Shaping a helical minibinder against a plant serine/threonine-protein kinase

A tyrosine on a target loop marked the binding site, offering both an aromatic ring and a hydroxyl group. The site also held methionines, a tryptophan and a leucine, along with polar and charged groups. The target was a serine/threonine-protein kinase from flowering plants (Mesangiospermae), possibly just one domain of it, and the binder had 69 residues in three helices.

Target sequence: MLGIPKNQEAPPTPQHPLSPMGDACLRMDLTAIHQILVMAHYKDDEGTNELSFQEWTQQMRDMLEARKRGDFAFRDKDFRTAIDCYSQFIDVGTMVSPTVYARRSLCYLLCDQPDAALRDAMQAQCVYPDWPTAFYMQSVALAKLDMHQDAADMLNEATGLEEKKQKGGRGS

Starting binder: SLKKLAEILMNFAEEYAKADSIKEEIRAYRKLIREYRKLIRESPEMAPMVEVLIMATEFLIEDLEEIAN

The predicted pose of the binder on its target:
Amino acid sequence: MLGIPKNQEAPPTPQHPLSPMGDACLRMDLTAIHQILVMAHYKDDEGTNELSFQEWTQQMRDMLEARKRGDFAFRDKDFRTAIDCYSQFIDVGTMVSPTVYARRSLCYLLCDQPDAALRDAMQAQCVYPDWPTAFYMQSVALAKLDMHQDAADMLNEATGLEEKKQKGGRGS
Amino acid sequence: SLKKLAEILMNFAEEYAKADSIKEEIRAYRKLIREYRKLIRESPEMAPMVEVLIMATEFLIEDLEEIAN
Repeated sequence: MLGIPKNQEAPPTPQHPLSPMGDACLRMDLTAIHQILVMAHYKDDEGTNELSFQEWTQQMRDMLEARKRGDFAFRDKDFRTAIDCYSQFIDVGTMVSPTVYARRSLCYLLCDQPDAALRDAMQAQCVYPDWPTAFYMQSVALAKLDMHQDAADMLNEATGLEEKKQKGGRGS
Repeated sequence: SLKKLAEILMNFAEEYAKADSIKEEIRAYRKLIREYRKLIRESPEMAPMVEVLIMATEFLIEDLEEIAN
């Protein structure tokens, strides 16, 4: 999955155009390298000075640490703390993870907040559309909201995706 | 150097675009990590930046492994 922004404004030059990455390499400017790093799922909304990049990498470290703390709290069944930690990960936003959304969704279900769980399950689906877990979690949340036809529809989607997964891979 | 990092990222983007499965995506990310580590050996002054890129890429692999389950 690539969250890489496209160059959407400039028309190609009259000569044989280079890809955005090829142009960045010819210019060797730090703005283009920053955009390439964003294409590799690293986000930075600052310029290209050394102090700015060090702050960006610290945000990245803090975000990854928040995920690990959330996973620990989740295994400890401290679902409120897990929600807080996963929210810290998502609020930083430097990386987008379908599994963080799915885990926060599950925590919301376990805390009897099915509307928040549904929103997070939908976000997990948006990030990774072919993941059966995202549809299962939507189904469970919809059922808790008394939206039973919608829940059945999502269960059918999940089942269909699992059938593709079964045919394309090995069980483990 | 930044020029070498851009080359690494260009090669990764080509390989990632060809990937048709989670296994192939993970393979591309693991190759990227190997290239990052090679860059640190050749240009140790870049280590603070490139180590964060390695950590983030390892996290992406963990995510994909959980999804592939």

Every structure and outcome here reflects a computed view of the interface, and none was measured in a laboratory.

At the start, the binder's third helix made most of the contacts, with Val52, Ala56 and Phe59 on largely nonpolar surface and Asp63 and Glu66 paired with target arginines. Each candidate was made from the best design up to that point, called the parent sequence, and its substitutions were carried forward only if it improved on that parent.

The first candidate was A6M/E25D/D63S. Binder Ala6 and Glu25 had no steady partners, whereas Asp63 formed a salt bridge with target Arg67 and hydrogen bonds with Ser97 and Thr99. With these substitutions in place, predicted binding was far weaker than for the parent sequence. No reliable binding pose emerged. The likeliest cause was that a short, neutral serine could not replace the carboxylate.

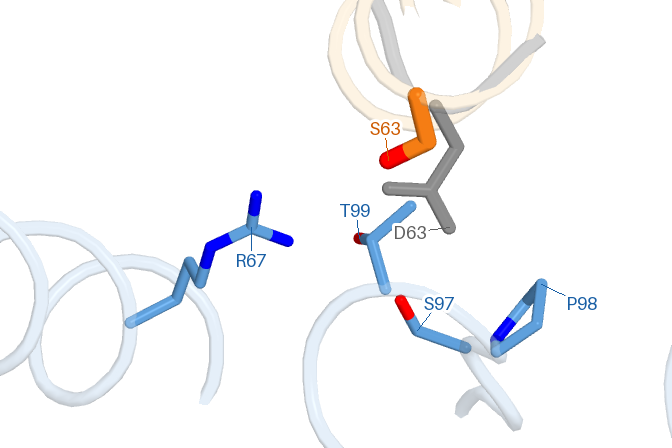
D63S is laid onto the parent pose near target Arg67, Ser97 and Thr99, with the old side chain gray, the new one orange and target residues blue. Throughout, dashed lines are the polar contacts of just the one model drawn; the text counts only contacts that most of the models share.

K3R/A56E changed binder Lys3, which had no steady contact, and Ala56, which rested against target Tyr42 and Met95. The complex was expected to form far less readily. The binder could not be placed with confidence, plausibly because glutamate brought a charge into snug, largely nonpolar surroundings.

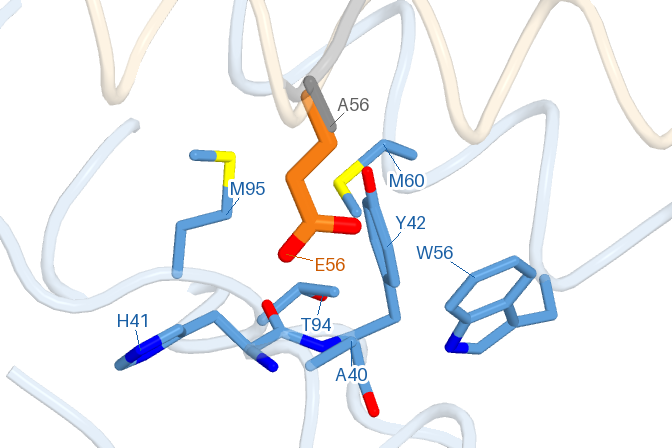
A56E is laid onto the parent pose among target Tyr42, Trp56, Met60 and Met95.

L5W/L60F/D63R replaced the binder's unengaged Leu5, its Leu60 beside target Met95, and its Asp63 opposite target Arg67. The modelled complex was much less stable, with no dependable pose. An arginine facing another arginine probably turned attraction into repulsion, although the new aromatic rings may have contributed.

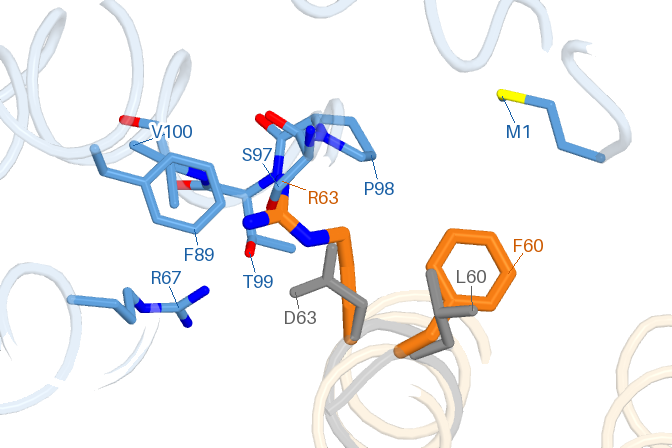
D63R and L60F are laid onto the parent pose near target Arg67, Phe89, Ser97 and Thr99.

Y16F/A17Q/E25Q altered residues in the binder's first two helices, none in steady contact with the target. In predicted binding, it was an improvement, and it became the parent sequence. Binder Phe16 now lay against target His41, Gln25 grazed target Tyr128, and Gln17 stayed free. The pose shifted, adding a hydrogen bond from binder Tyr36 to target Tyr42 and bringing binder Met10 and Val52 against target Met39 and Trp56, respectively. Losing the hydroxyl may have helped the ring at position 16 settle, but that change was never tested alone.

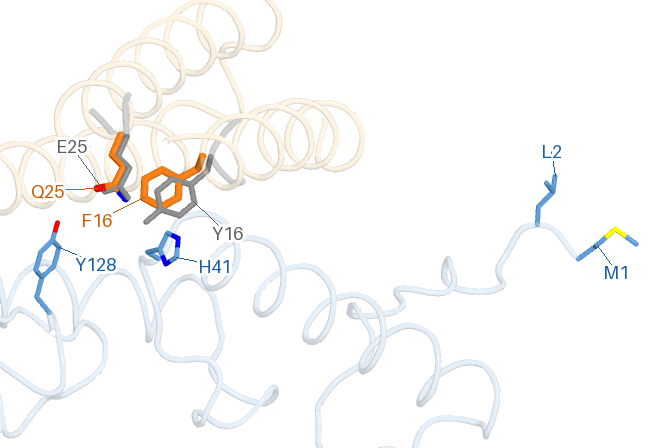
Y16F and E25Q are shown with target His41 and Tyr128.

L53R/M55R/L64V lay in the third helix. Binder Leu53 had touched target Tyr42, Phe53 and Trp56, Met55 had met target Leu64, and the binder's own Leu64 had brushed target Tyr128. With these changes, computed binding was weaker than for the parent. In a shifted pose, binder Arg53 hydrogen-bonded to target Thr57 but left Tyr42, and binder Val64 had no steady partner. Binder Arg55 sat close to target Arg61, so repulsion may have added to the cost.

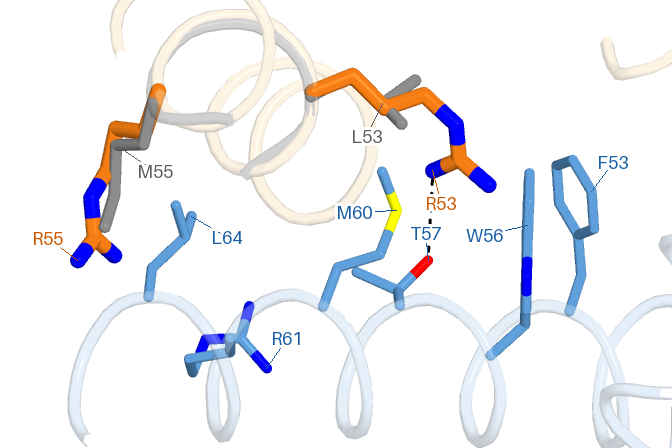
L53R and M55R appear near target Phe53, Trp56, Thr57 and Arg61, with the parent laid onto the new pose.

V52Q/D63Y replaced binder Val52, nestled against target Trp56, Thr57 and Met60, and Asp63, the partner of target Arg67. The complex was predicted to form much less readily, and its arrangement was uncertain. Tyrosine could not supply the salt bridge, and glutamine may have been too polar for the valine's place.

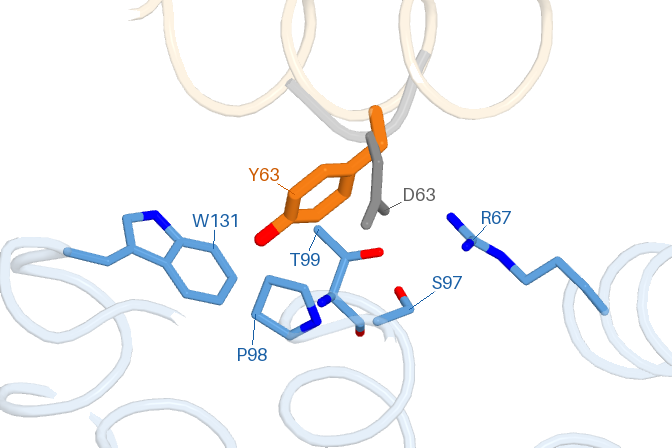
D63Y is laid onto the parent pose beside target Arg67, Ser97 and Thr99.

In L9W/Y29L/F59H, binder Leu9 had touched target Ile36, Tyr29 had skimmed target Ala40 and His41, and Phe59 had sat among target Leu64, Arg67, Phe89, Met95 and Ser97. The computed complex was far less stable. The binder shifted, with Trp9 on target Ala32, Leu29 unengaged, and His59 keeping only target Leu64 and Met95. The smaller, more polar ring probably filled that pocket poorly.

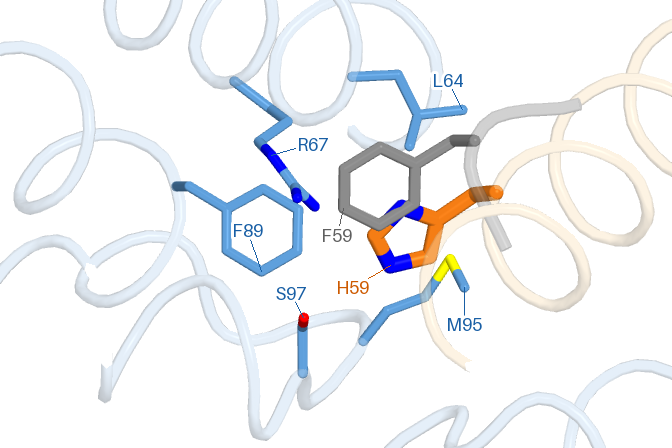
F59H is shown among target Leu64, Arg67, Phe89, Met95 and Ser97.

M55Y/A56F put rings at binder Met55, beside target Leu64, and Ala56, which in this parent faced target Tyr42, Trp56 and Met60. For predicted binding, this was a step backward. Binder Tyr55 gained a hydrogen bond to target Lys68, and Phe56 reached target Leu64 and Met95. However, binder Val52 lost target Met60 and Phe59 lost target Ser97, suggesting that the added bulk made contacts at its neighbours' expense.

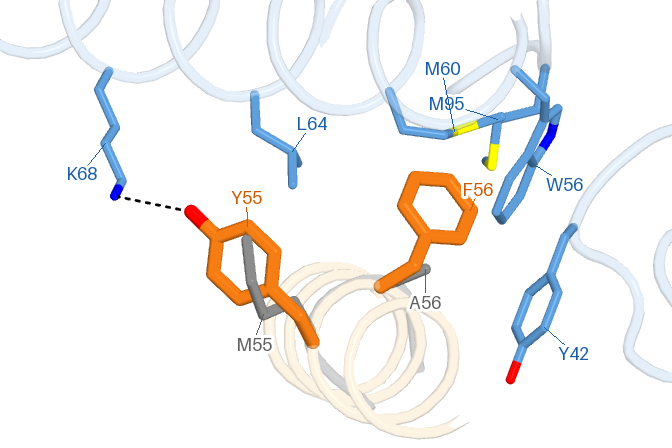
A56F and M55Y are shown with target Tyr42, Met60, Leu64 and Lys68.

V52Y/I67F enlarged binder Val52, on target Trp56, Thr57 and Met60, and Ile67, on target Pro98, Thr99, Tyr128 and Trp131. With both in place, modelled binding was far weaker. Binder Tyr52 hydrogen-bonded to target Arg61 instead, while Phe67 kept most partners but lost target Thr99. The pose moved, perhaps because tyrosine could not fit where valine had.

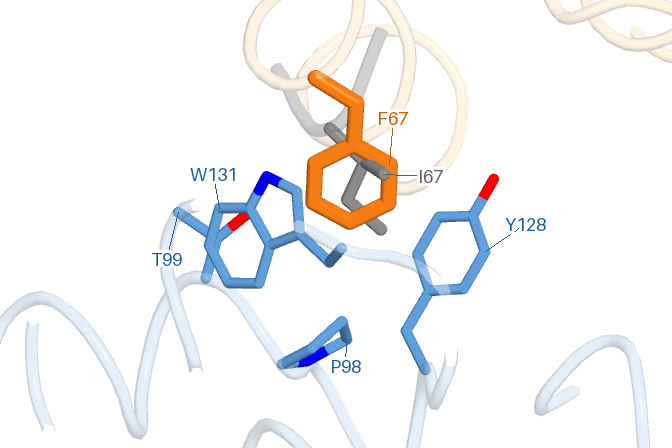
I67F is shown against target Pro98, Thr99, Tyr128 and Trp131.

A56M/T57W/E66Q changed binder Ala56 and Thr57, which respectively touched and hydrogen-bonded to target Tyr42, and Glu66, which paired with target Arg67 and Arg103. The complex was expected to assemble far less readily. In the shifted pose, binder Met56 met target Trp56, Met60 and Met95, Trp57 found no steady partner, and Gln66 kept only target Thr99. Losing both the tyrosine contacts and the salt bridges probably mattered.

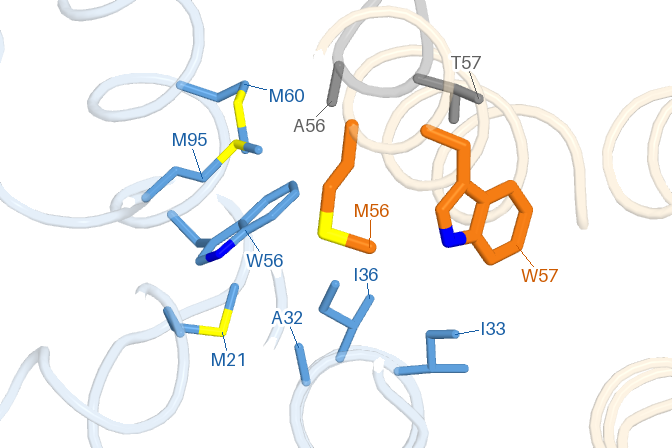
A56M and T57W are shown with target Ile33, Ile36, Trp56, Met60 and Met95.

A13E/F59I/I67S altered binder Ala13, lightly touching target Met39, Phe59, in the pocket by target Phe89, and Ile67, against target Tyr128 and Trp131. The predicted complex was much less stable, and no convincing pose was found. Shrinking two well-packed hydrophobic side chains at once likely removed too much buried surface.

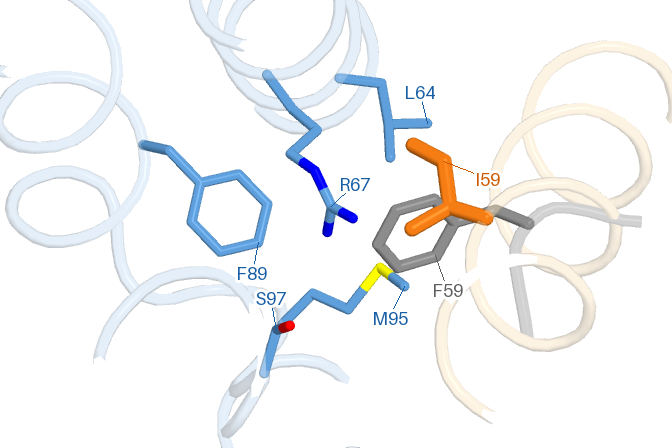
F59I is shown with target Leu64, Arg67, Phe89 and Met95.

A56P/F59V replaced binder Ala56, beside target Tyr42, and Phe59, beside target Phe89. In computed binding, it was a large step backward. The pose shifted, leaving binder Pro56 on target Trp56 and Met60, and Val59 on only target Leu64 and Met95. Proline may have strained the helix, and valine was probably too short for the pocket.

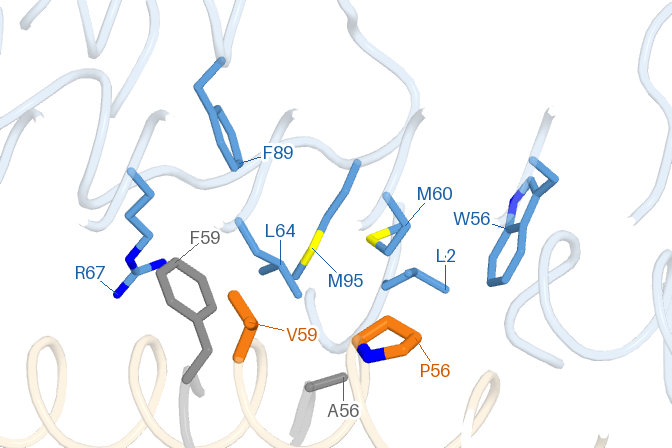
F59V and A56P are shown with target Trp56, Met60, Leu64, Phe89 and Met95.

F16S/I67R changed binder Phe16, on target His41, and Ile67, on target Pro98, Thr99, Tyr128 and Trp131. With this pair in place, predicted binding was much weaker. Binder Ser16 scarcely reached the histidine, and the new arginine kept only target Tyr128 and Trp131, also losing a backbone hydrogen bond to target Lys165. Poorer packing at either position could have been responsible.

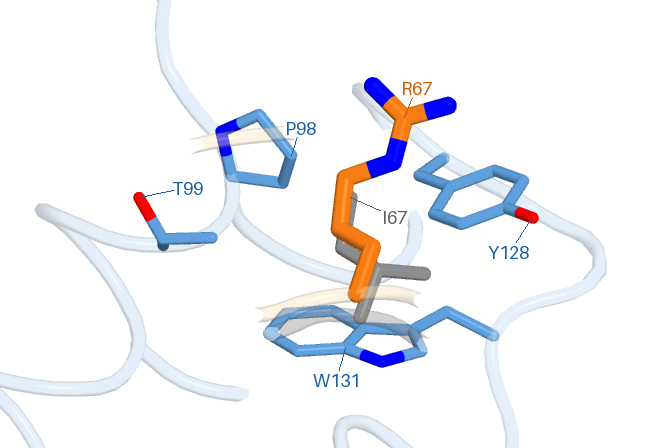
I67R is shown beside target Pro98, Thr99, Tyr128 and Trp131.

A56I/T57I replaced binder Ala56 and Thr57, both in contact with target Tyr42. The complex was modelled as forming less readily. The binder shifted, with Ile56 against target Trp56, Met60 and Met95 and Ile57 unengaged. Isoleucine branches like threonine but lacks its hydroxyl, so the missing hydrogen bond was a likely contributor.

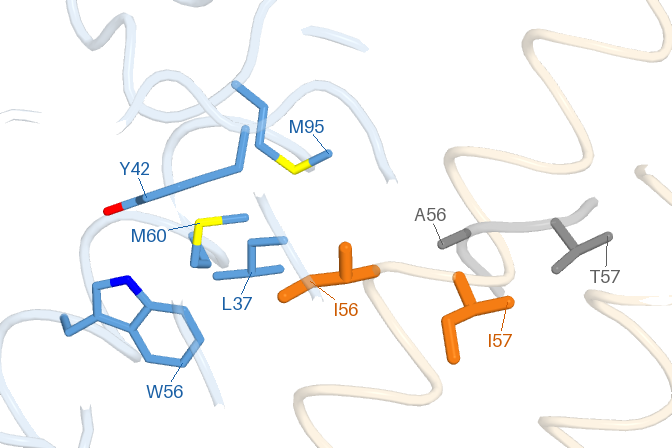
A56I and T57I are shown with target Tyr42, Trp56, Met60 and Met95.

L53F/A56Y/T57A changed binder Leu53, Ala56 and Thr57, all gathered around target Tyr42. The complex was predicted to be far less stable. After a shift, binder Phe53 touched target Leu37, Tyr56 touched target Met60 and Met95, and Ala57 had no steady contact. None still held target Tyr42, which plausibly explained the loss.

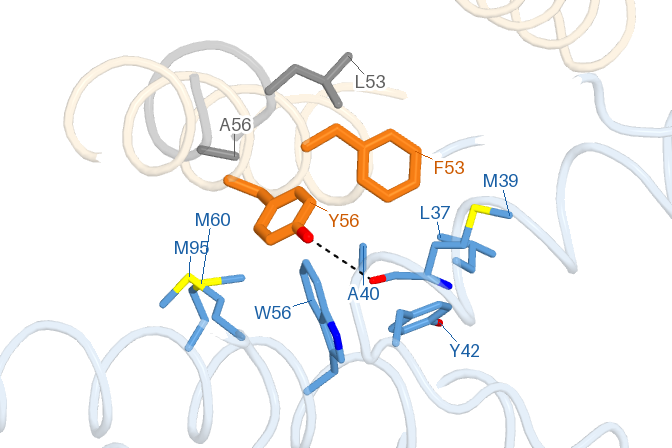
A56Y and L53F are shown with target Leu37, Tyr42, Met60 and Met95.

V52D/T57L altered binder Val52, next to target Trp56 and Met60, and binder Thr57, hydrogen-bonded to target Tyr42. In expected binding, it fell far behind the parent. Binder Asp52 formed a salt bridge with target Arg61, but Leu57 was unengaged and the shifted first helix lost target Met39, Ala40 and His41. The new charge pair apparently could not repay those losses.

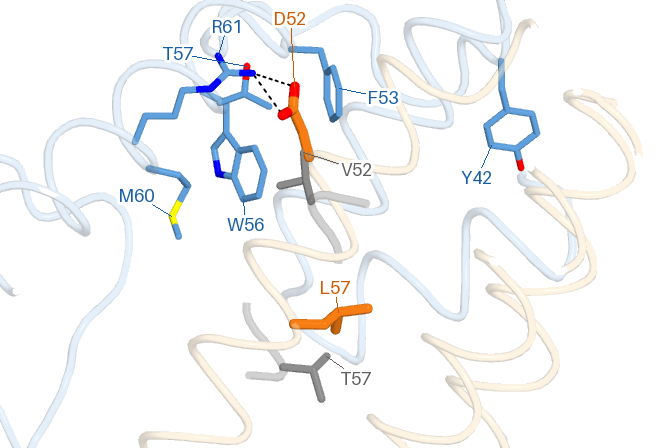
V52D and T57L are shown with target Tyr42, Phe53, Thr57 and Arg61.

V52F/A56W/L60F replaced binder Val52 and Ala56, both against target Trp56 and Met60, and Leu60, against target His41, Tyr42 and Met95. With these rings in place, computed binding was far weaker. No trustworthy pose remained, probably because so much rigid bulk on one face kept the helix from seating.

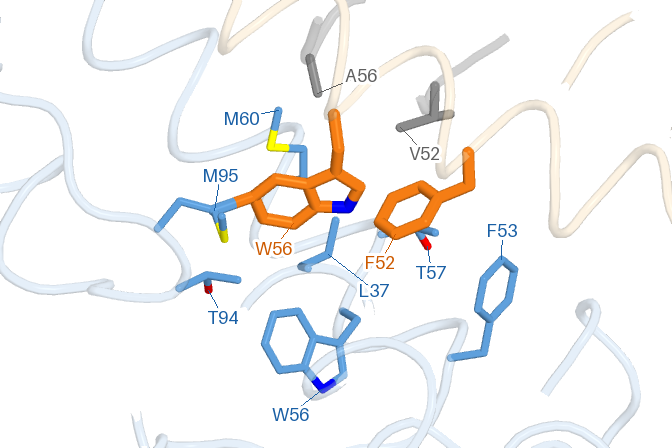
A56W and V52F are shown with target Phe53, Trp56, Met60 and Met95.

M10L/L60R changed binder Met10, on target Met39, and Leu60, on target His41, Tyr42 and Met95. The complex was predicted to form far more readily, and this candidate became the parent sequence. Binder Arg60 still lay along target Met95, while adding a salt bridge to target Asp44 and hydrogen bonds to the backbone of target His41 and Val96. Binder Leu10 had no steady contact, and a shift in pose brought binder Leu2 onto target Phe53 while drawing Phe59 off target Phe89. Arginine's nonpolar stem and charged tip seemed well matched to these loops, though its effect was not separated from that of M10L.

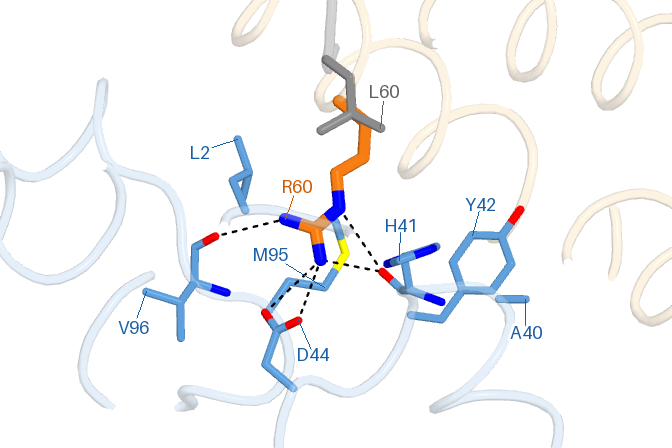
L60R is shown with target His41, Tyr42, Asp44, Met95 and Val96.

The best design overall carried M10L/Y16F/A17Q/E25Q/L60R and was predicted to bind far better than the starting binder.

Final binder: SLKKLAEILLNFAEEFQKADSIKEQIRAYRKLIREYRKLIRESPEMAPMVEVLIMATEFRIEDLEEIAN

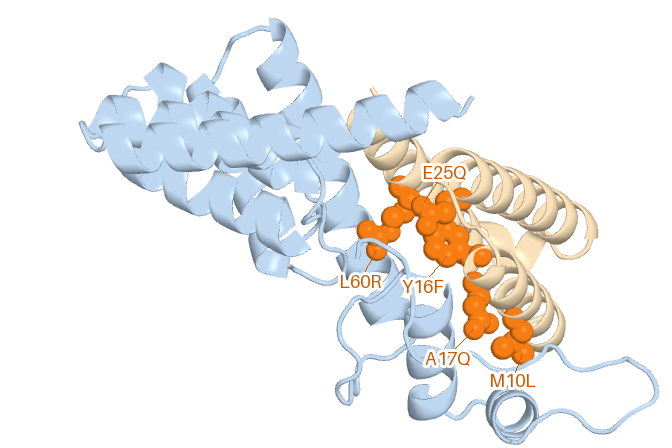
The whole final complex is shown with the target pale blue, the binder pale orange and the side chains that differ from the start as orange spheres.

Because substitutions always came in groups, the preferences at single positions remained inferences. The predictions favored an interface carried by the binder's third helix, with compact nonpolar residues at 52 and 56, leucine at 53, phenylalanine at 59 and a hydrophobic isoleucine at 67. Hydroxyls on binder Thr57 and Tyr36 held target Tyr42, and a phenyl ring at binder position 16 covered target His41. Charge was favored where it had well-placed partners: arginine at 60 for target Asp44 and the nearby backbone, aspartate at 63 for target Arg67, Ser97 and Thr99, and glutamate at 66 for target Arg103.

The predictions disfavored candidates with bulky or polar replacements at binder position 52, anything larger than alanine at 56, no hydroxyl at 57, a smaller side chain at 59, no carboxylate at 63 or a polar residue at 67. They also argued against setting positive charges opposite the target's arginines, and against gaining a new contact at the price of the packing around target Tyr42.